Fitting an antibody to a Pseudovibrio DUF7878 protein

The surface this antibody covers is a mix of greasy helix faces and charged side chains, bordered by loops and a strand. It belongs to a DUF7878 domain-containing protein from Pseudovibrio, possibly just one domain of it. All structures and outcomes here are computed rather than measured, reflecting how a structure prediction model rates each interface.

The target sequence: MTTLRFEFERETSNDRNADLSALITAEGHLTIFFENKIVFNEANVLLGEFAIYAEAWLRKADKDGLLPFRYSSMDYEEEVILQTIPKDGMLALRSPWFNAEHNRDVQILPEEFFVALKKFVNAYLAEVPELKRLCPVLSSDL

The starting antibody's variable domains: VH: QVQLLESGAVLARPGTSVKISCKASGFDIIDADMHWVKQRPGQGLEWIGGNDPLSGALMYDPKFQGRVTITADTSTSTVFMELSSLRSEDTAVYYCARAKHFSFDYWGQGTLVTVSS VL: DIQMTQSPSSLSASVGDRVTITCKASQDIFVFLSWYQQKPEKAPKSLIYYAAILKDGVPSRFSGSGSGTDYTLTISSLQPEDFATYYCLQTDDDPYTFGGGTKVEIK

Predicted structure:
């Protein structure tokens, strides 16, 4: 049973000649599923920036499986938009943008978070080959 | 408005310790990643330590190993750096800086520490 | 440790000149590079982060480019207030390391 899944939709862009700044600030929709239910569903996410944070974490997580993840975005006032908190051998996934009525306590294994985030990066690079080409470190860790 | 205000200049003797403060305003330091940077007279910038932007864990440059302690007091919105066993090469300006987006977006005005015999 | 080689160490230029400063990392740092300006007896100021993103309030004559190991800061038309020392910083891995600095002087 897949417990965690990231899905995205890119905004239409003319990125054939995009410079690095445009690739980093590329926007889109990010959806996160936990146990096949949506827990995060946001438009206007800087998907390129999120991919940078994801890659940075993936490069280090092989050496420390309990490494926390902390994503903060240049576009938003919140310090941390998405994070993991290690607890009892699991990772608690937190966001100020989760269902505000009842903050959902999403608990995942570190391996499951790693796999989900790696799948996101692979899928994103497949849709944004210009980023993969300009940033070979991001692609070489797959 | 983000501002970082450091404590005043210090004259210290070799072998003693100094504790520098950095008072933050315009943001909540509870989740902030705060760093310290050294600059000797007429020389470049040198990173001392701070919180990892991904994990929040404290990191230190090994060159300062065992001599530097970074702490915070959230009730006063203040970060501290303590440097022990002072040497003449520790004479420098010490900056605090806030890390965001894998960069230092705001800096304190610097604290001059002079170590003289 | 990641070594940052910044060049040139100094340069002389006139108002209106195009100025280019480079930093080379000893290993791939992706885009975790930032640029700072420092005037005498002042704290550094952030100019650019993620190699290419201009900080709010920084004039558009400043730009950054590069990825991997090779990074460039460009000032398209030097102004009197741009005479300063410039530093790059890598934040890919600890210890974080600065380049040696580039002093831009009036000709």
């Amino acid at each position: 049973m897949t417990t965690l899944r990231f899905e995205f939709e890119r905004e239409t862009s003319n990125d054939r000649n995009a410079d690095l700044s445009a690739l980093i600030t590329a926007e889109g929709h990010l959806t996160i599923f936990f146990e096949n239910k949506i827990v995060f569903n946001e438009a206007n996410v800087l998907l390129g920036e999120f991919a940078i944070y994801a890659e940075a974490w993936l490069r280090k997580a092989d050496k420390d499986g309990l490494l926390p993840f902390r994503y903060s975005s240049m576009d938003y006032e919140e310090e941390v938009i998405l994070q993991t908190i290690p607890k009892d051998g699991m990772l608690a996934l937190r966001s100020p943008w989760f269902n505000a009525e009842h903050n959902r306590d999403v608990q995942i294994l570190p391996e499951e978070f790693f796999v989900a985030l790696k799948k996101f990066v692979n899928a994103y690079l497949a849709e944004v080959p210009e980023l993969k080409r300009l940033c070979p470190v991001l692609s070489s860790d797959l | 408005q983000v501002q970082l205000l450091e404590s005043g200049a210090v004259l210290a003797r070799p072998g003693t310790s100094v504790k520098i403060s950095c008072k933050a305003s315009g943001f909540d330091i509870i989740d902030a990643d705060m760093h310290w940077v050294k600059q000797r007279p007429g020389q470049g910038l040198e990173w001392i330590g701070g919180n990892d932007p991904l994990s929040g864990a404290l990191m230190y440059d090994p060159k300062f190993q065992g001599r530097v302690t970074i702490t915070a007091d959230t009730s006063t919105s203040t970060v501290f750096m303590e440097l022990s066993s002072l040497r003449s090469e520790d004479t420098a300006v010490y900056y605090c800086a806030r890390a965001k987006h894998f960069s230092f977006d705001y800096w304190g005005q610097g604290t001059l520490v002079t170590v003289s015999s | 440790d990641i070594q940052m080689t910044q060049s040139p160490s100094s340069l002389s230029a006139s108002v209106g000149d195009r100025v280019t400063i480079t930093c080379k990392a000893s290993q791939d740092i992706f885009v975790f590079l930032s640029w700072y300006q420092q005037k005498p007896e002042k704290a550094p100021k952030s100019l650019i982060y993620y190699a290419a993103i201009l900080k709010d309030g920084v004039p558009s004559r400043f730009s950054g480019s590069g990825s991997g190991t090779d990074y460039t800061l460009t000032i398209s038309s030097l102004q009197p207030e741009d005479f300063a020392t410039y530093y790059c910083l890598q934040t890919d891995d600890d210890p974080y390391t600065f380049g040696g600095g580039t002093k831009v002087e009036i000709k």

H: marks the antibody's heavy chain, L: its light chain, and residues without a prefix are the target's. Numbering is sequential along each chain. Every design is made from, and compared with, the best so far, called the incumbent.

With alanine in place of H:Ser55 and serine in place of L:Ala52, computed binding goes down. The heavy-chain position rests on Pro68 either way. But where L:Ala52 sits against Leu20 and Ser21, serine only grazes them, and L:Val31 loses Leu20 too. A hydroxyl may suit this spot less than a methyl, though the two replacements cannot be separated. The starting antibody stays.

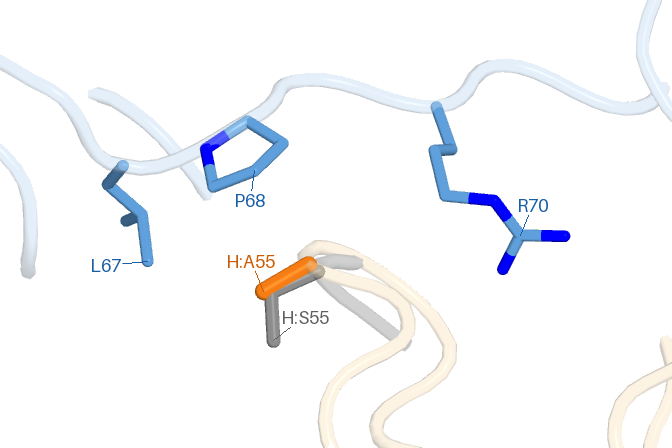
Alanine in place of H:Ser55 near Leu67, Pro68 and Arg70, with the old side chain gray, the new one orange and target residues blue. These views use one predicted model apiece and draw its polar contacts as dashes; some don't hold up in repeat predictions, and the text doesn't count them.

Tyrosine in place of L:Asp92, in CDR-L3, is predicted to boost binding. Aspartate forms a salt bridge with Arg59; tyrosine gives up the charge but lies against that arginine and hydrogen-bonds to it, including through a backbone contact. Arginine offers a long carbon stem and a flat tip, which plausibly suit a ring. This design becomes the incumbent.

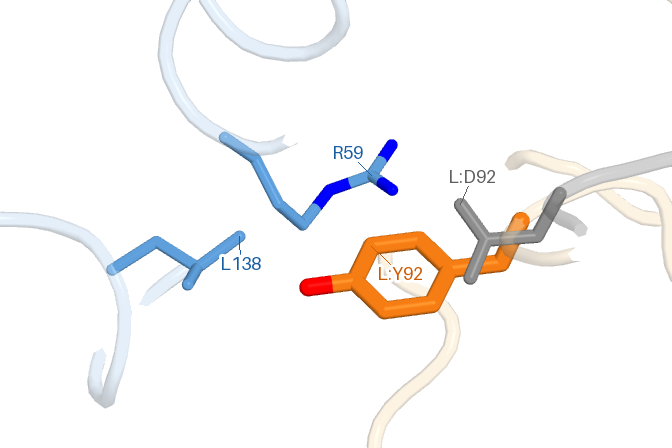
Tyrosine in place of L:Asp92, with Arg59 and Leu138.

Glutamines in place of H:Asp31 and L:Asp94, tyrosine in place of H:Phe102 and isoleucine in place of L:Val31 make a design expected to be a much weaker binder. Both heavy-chain positions keep their partners, while the isoleucine trades Leu20 for Ile24. Lys60 loses salt bridges to both L:Asp94 and H:Asp52. That could be costly, but no single replacement can be blamed, and none is kept.

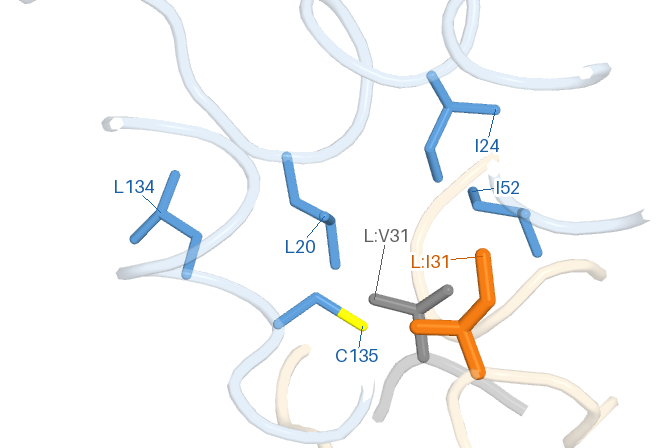
Isoleucine in place of L:Val31 among Leu20, Ile24, Ile52, Leu134 and Cys135.

Tryptophan in place of H:Phe102, in CDR-H3, is predicted to be neutral. The larger ring keeps Tyr53 and reaches Ala56, while H:Leu54 loses touch with Tyr53. There seems to be room here, but little reward for filling it, so phenylalanine remains.

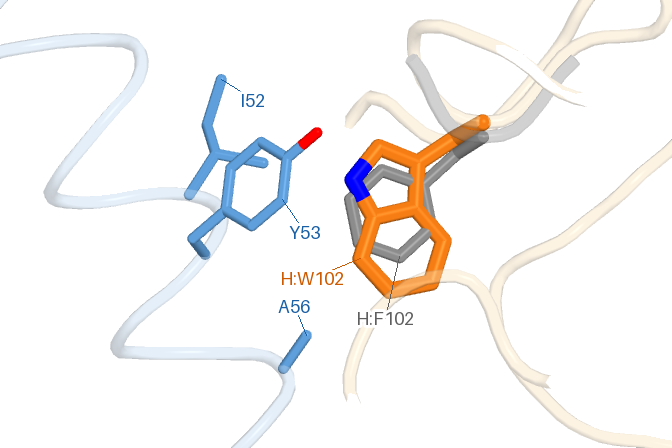
Tryptophan in place of H:Phe102, facing Ile52, Tyr53 and Ala56.

Now come asparagine in place of H:Asp31, tyrosine in place of H:Ala32, isoleucine in place of H:Ala57 and arginine in place of H:Lys100. Computed binding goes up. In CDR-H1, an acid pressed against the acidic Glu79 gives way to an amide that hydrogen-bonds to it and touches Val80. Neither alanine has a lasting contact, whereas the tyrosine meets Glu79 and the isoleucine Leu67. The arginine exchanges lysine's salt bridge to Glu79 for hydrogen bonds with Ser72 and the Ser73 backbone. Less repulsion and wider coverage may both help, and all four replacements carry forward.

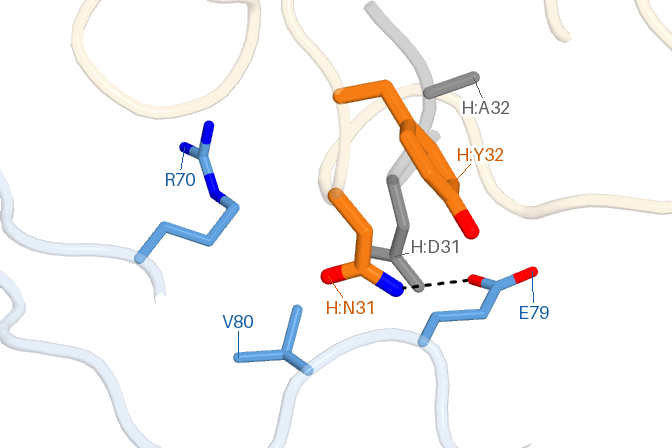
Asparagine in place of H:Asp31 and tyrosine in place of H:Ala32, with Arg70, Glu79 and Val80.

Given isoleucine in place of L:Phe30 and aspartate in place of L:Tyr92, the antibody is far less likely to bind, by the model. The phenylalanine spans Ile52, Glu55, Leu131, Leu134 and Cys135; isoleucine leaves that largely hydrophobic patch for Arg59, Val137 and Leu138. Aspartate restores the Arg59 salt bridge but no longer covers the arginine. Either lost ring could matter, and the incumbent holds.

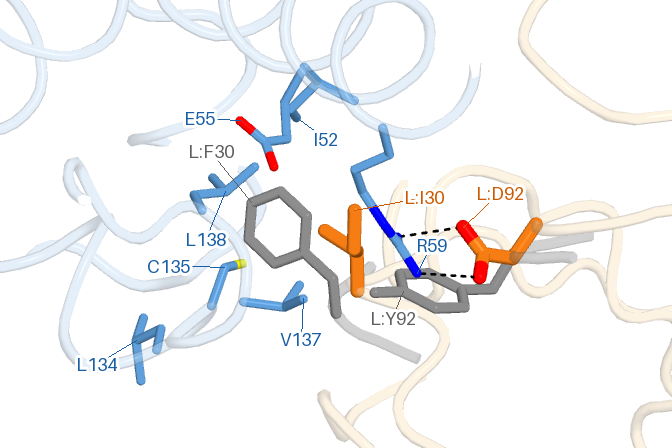
Isoleucine in place of L:Phe30 and aspartate in place of L:Tyr92, near Ile52, Arg59, Leu134 and Cys135.

Asparagine in place of H:Asp28 and valine in place of L:Ile29 are together predicted to be beneficial. The asparagine preserves a backbone hydrogen bond with Glu79 while removing another negative charge beside it. Neither isoleucine nor valine has a stable target contact, though nearby L:Val31 gains a backbone-to-backbone hydrogen bond with Leu134. Charge relief or a subtle resettling of CDR-L1 could be responsible. This is the new incumbent.

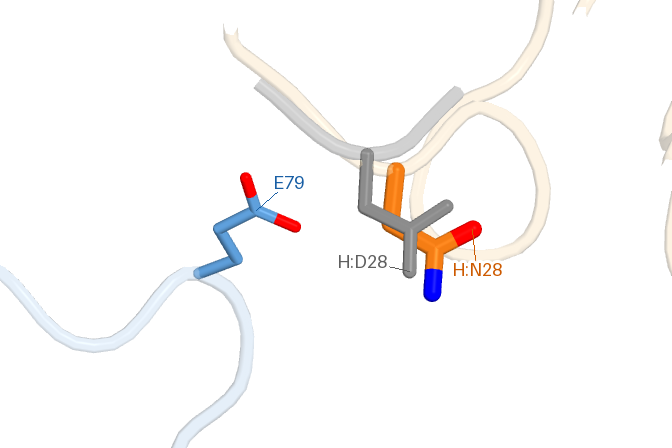
Asparagine in place of H:Asp28 beside Glu79.

Leucine in place of L:Tyr92 is predicted to diminish binding. It still touches Arg59 and Pro136, but the backbone hydrogen bond with Arg59 disappears, even as L:Asp93 picks up a salt bridge there. Greasy bulk alone apparently cannot match tyrosine, which stays.

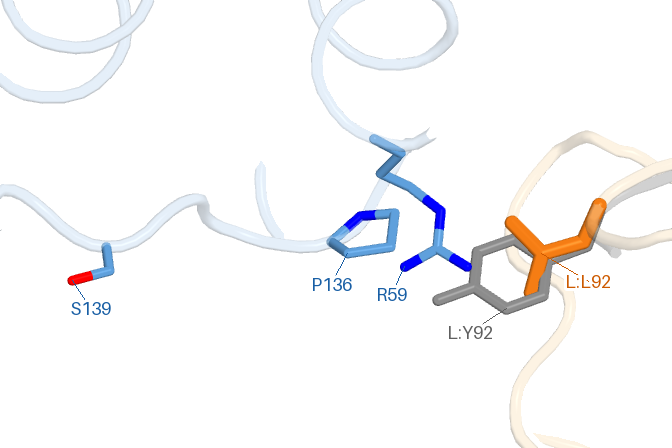
Leucine in place of L:Tyr92, with Arg59, Pro136 and Ser139.

Computed binding goes down sharply with tyrosine in place of H:His101. This CDR-H3 histidine hydrogen-bonds to Tyr53 and nestles against Ser72, Ser73 and Met74. Tyrosine keeps only the last two contacts, and neighboring H:Arg100 loses its bond to the Ser73 backbone. The site seems to need histidine's compact ring and its nitrogens, so the replacement is dropped.

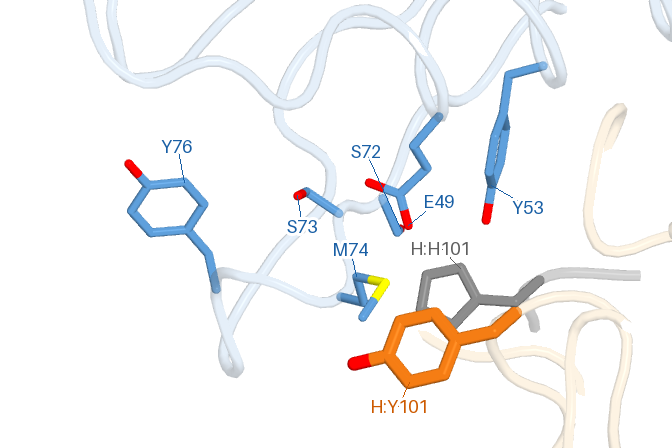
Tyrosine in place of H:His101, surrounded by Glu49, Tyr53, Ser72, Ser73, Met74 and Tyr76.

Leucine in place of H:Phe27 leaves computed binding about level. Both side chains merely brush Glu79, and a new hydrogen bond from H:Tyr32 to that glutamate brings no evident benefit. The incumbent is unchanged.

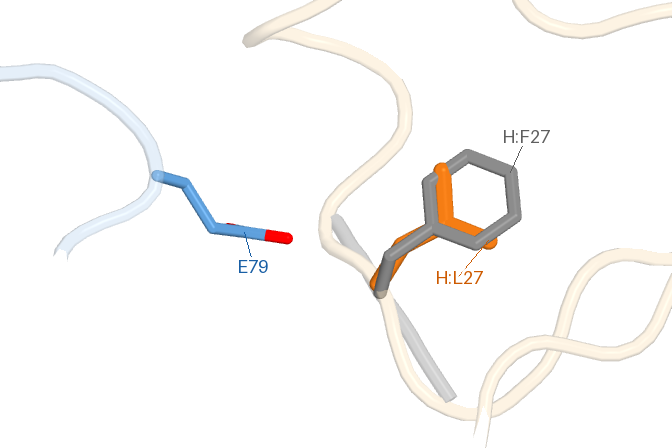
Leucine in place of H:Phe27 near Glu79.

A design with leucine in place of L:Phe32, valine in place of L:Ile53, arginine in place of L:Tyr92 and isoleucine in place of L:Tyr96 is expected to be a far weaker binder. Leucine hardly reaches the target, where phenylalanine covers Ile52, Ala56 and Cys135. Valine holds Met74 but loses Ser21 and Ile24, and the isoleucine gives up a faint touch on Lys60. The arginine puts a positive charge next to Arg59. Thinner packing and repulsion are both plausible causes, and all four are discarded.

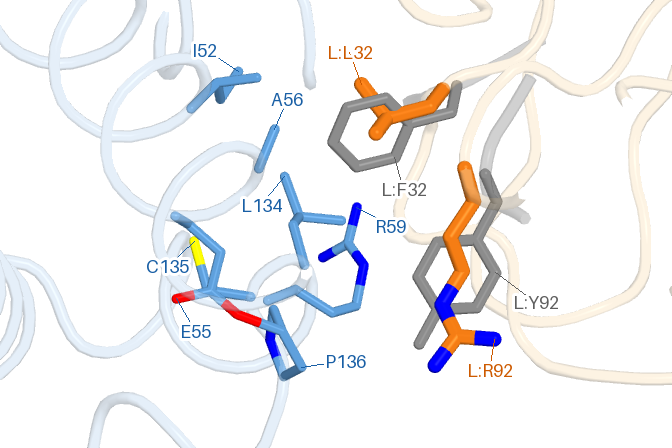
Leucine in place of L:Phe32 and arginine in place of L:Tyr92, near Ile52, Ala56, Arg59 and Cys135.

Glutamine in place of H:Asn31, along with valine in place of H:Tyr32, is predicted to be deleterious. The longer amide loses the Glu79 hydrogen bond and the Val80 contact, and valine fails to reach Glu79. The antibody shifts on the target, also breaking the salt bridge between H:Asp52 and Arg70. The original pair, which is retained, may help anchor this edge.

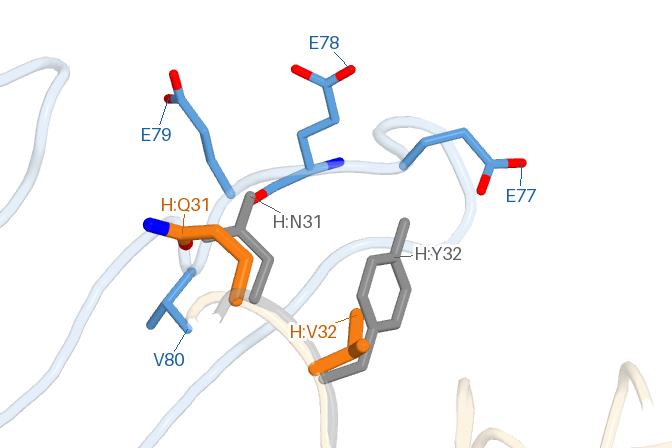
Glutamine in place of H:Asn31 and valine in place of H:Tyr32 by Glu77, Glu78, Glu79 and Val80, with the old binder laid onto the new pose.

Combining leucine in place of H:Phe27 with aspartate in place of L:Tyr92 sends computed binding steeply down. Aspartate again pairs with Arg59 but gives up the packing on Arg59 and Pro136, and L:Val31 loses its backbone bond to Leu134. Since the leucine alone is predicted to be neutral, aspartate is the likely cause. The incumbent stands.

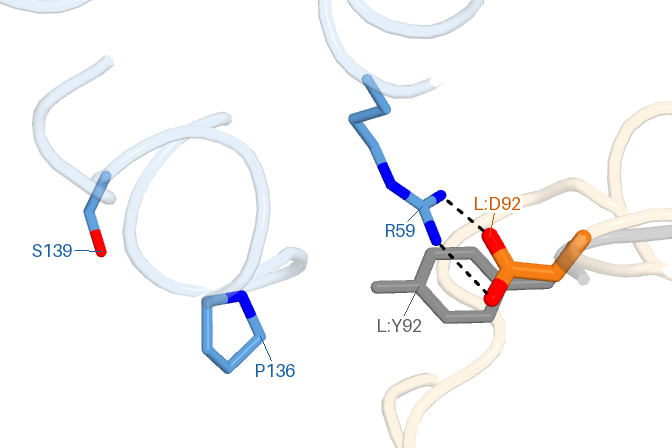
Aspartate in place of L:Tyr92, with Arg59, Pro136 and Ser139.

Glutamine in place of L:Phe30 and phenylalanine in place of L:Ile53 make the antibody much less likely to bind, by the model. Both keep their predecessors' partners, and the new ring adds Thr25, so direct contacts explain little. However, L:Phe32 loses Cys135, H:Phe102 loses Ile52, and the L:Val31 bond to Leu134 breaks. A polar amide on a greasy patch, or an oversized ring, may unsettle the fit. Neither is adopted.

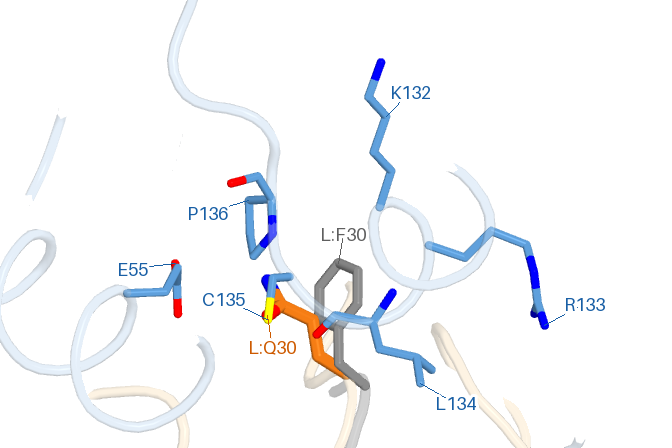
Glutamine in place of L:Phe30, near Glu55, Leu134, Cys135 and Pro136.

The best design overall carries H:Asn28, H:Asn31, H:Tyr32, H:Ile57, H:Arg100, L:Val29 and L:Tyr92. It is expected to be a much stronger binder than the starting antibody, and its interface is confidently predicted.

Its sequence: VH: QVQLLESGAVLARPGTSVKISCKASGFNIINYDMHWVKQRPGQGLEWIGGNDPLSGILMYDPKFQGRVTITADTSTSTVFMELSSLRSEDTAVYYCARARHFSFDYWGQGTLVTVSS VL: DIQMTQSPSSLSASVGDRVTITCKASQDVFVFLSWYQQKPEKAPKSLIYYAAILKDGVPSRFSGSGSGTDYTLTISSLQPEDFATYYCLQTYDDPYTFGGGTKVEIK

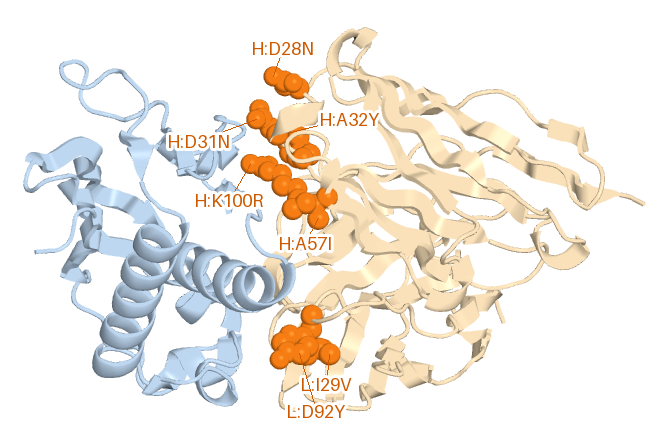
The final complex, target pale blue and antibody pale orange, with side chains that differ from the start as orange spheres.

What does this target want? The predictions favor hydrophobic cover over Ile52, Ala56 and the Leu134 to Pro136 stretch, supplied by L:Phe30, L:Val31, L:Phe32 and H:Phe102, with L:Ala52 and L:Ile53 along Leu20 to Ile24. The clearest single-position preferences are L:Tyr92, which both covers and hydrogen-bonds to Arg59, and H:His101 between Tyr53 and the Ser72 loop. Around Glu79, the favored combination is the neutral amides H:Asn28 and H:Asn31 with the ring of H:Tyr32. Acids keep a role where H:Asp33 and H:Asp52 meet Arg70 and L:Asp94 meets Lys60.

By the same predictions, avoid trading L:Tyr92 for a charged or purely aliphatic side chain, or H:His101 for tyrosine. Be wary, too, of acids beside Glu79 and of stripping the CDR-L1 rings, although that evidence comes only from combined replacements.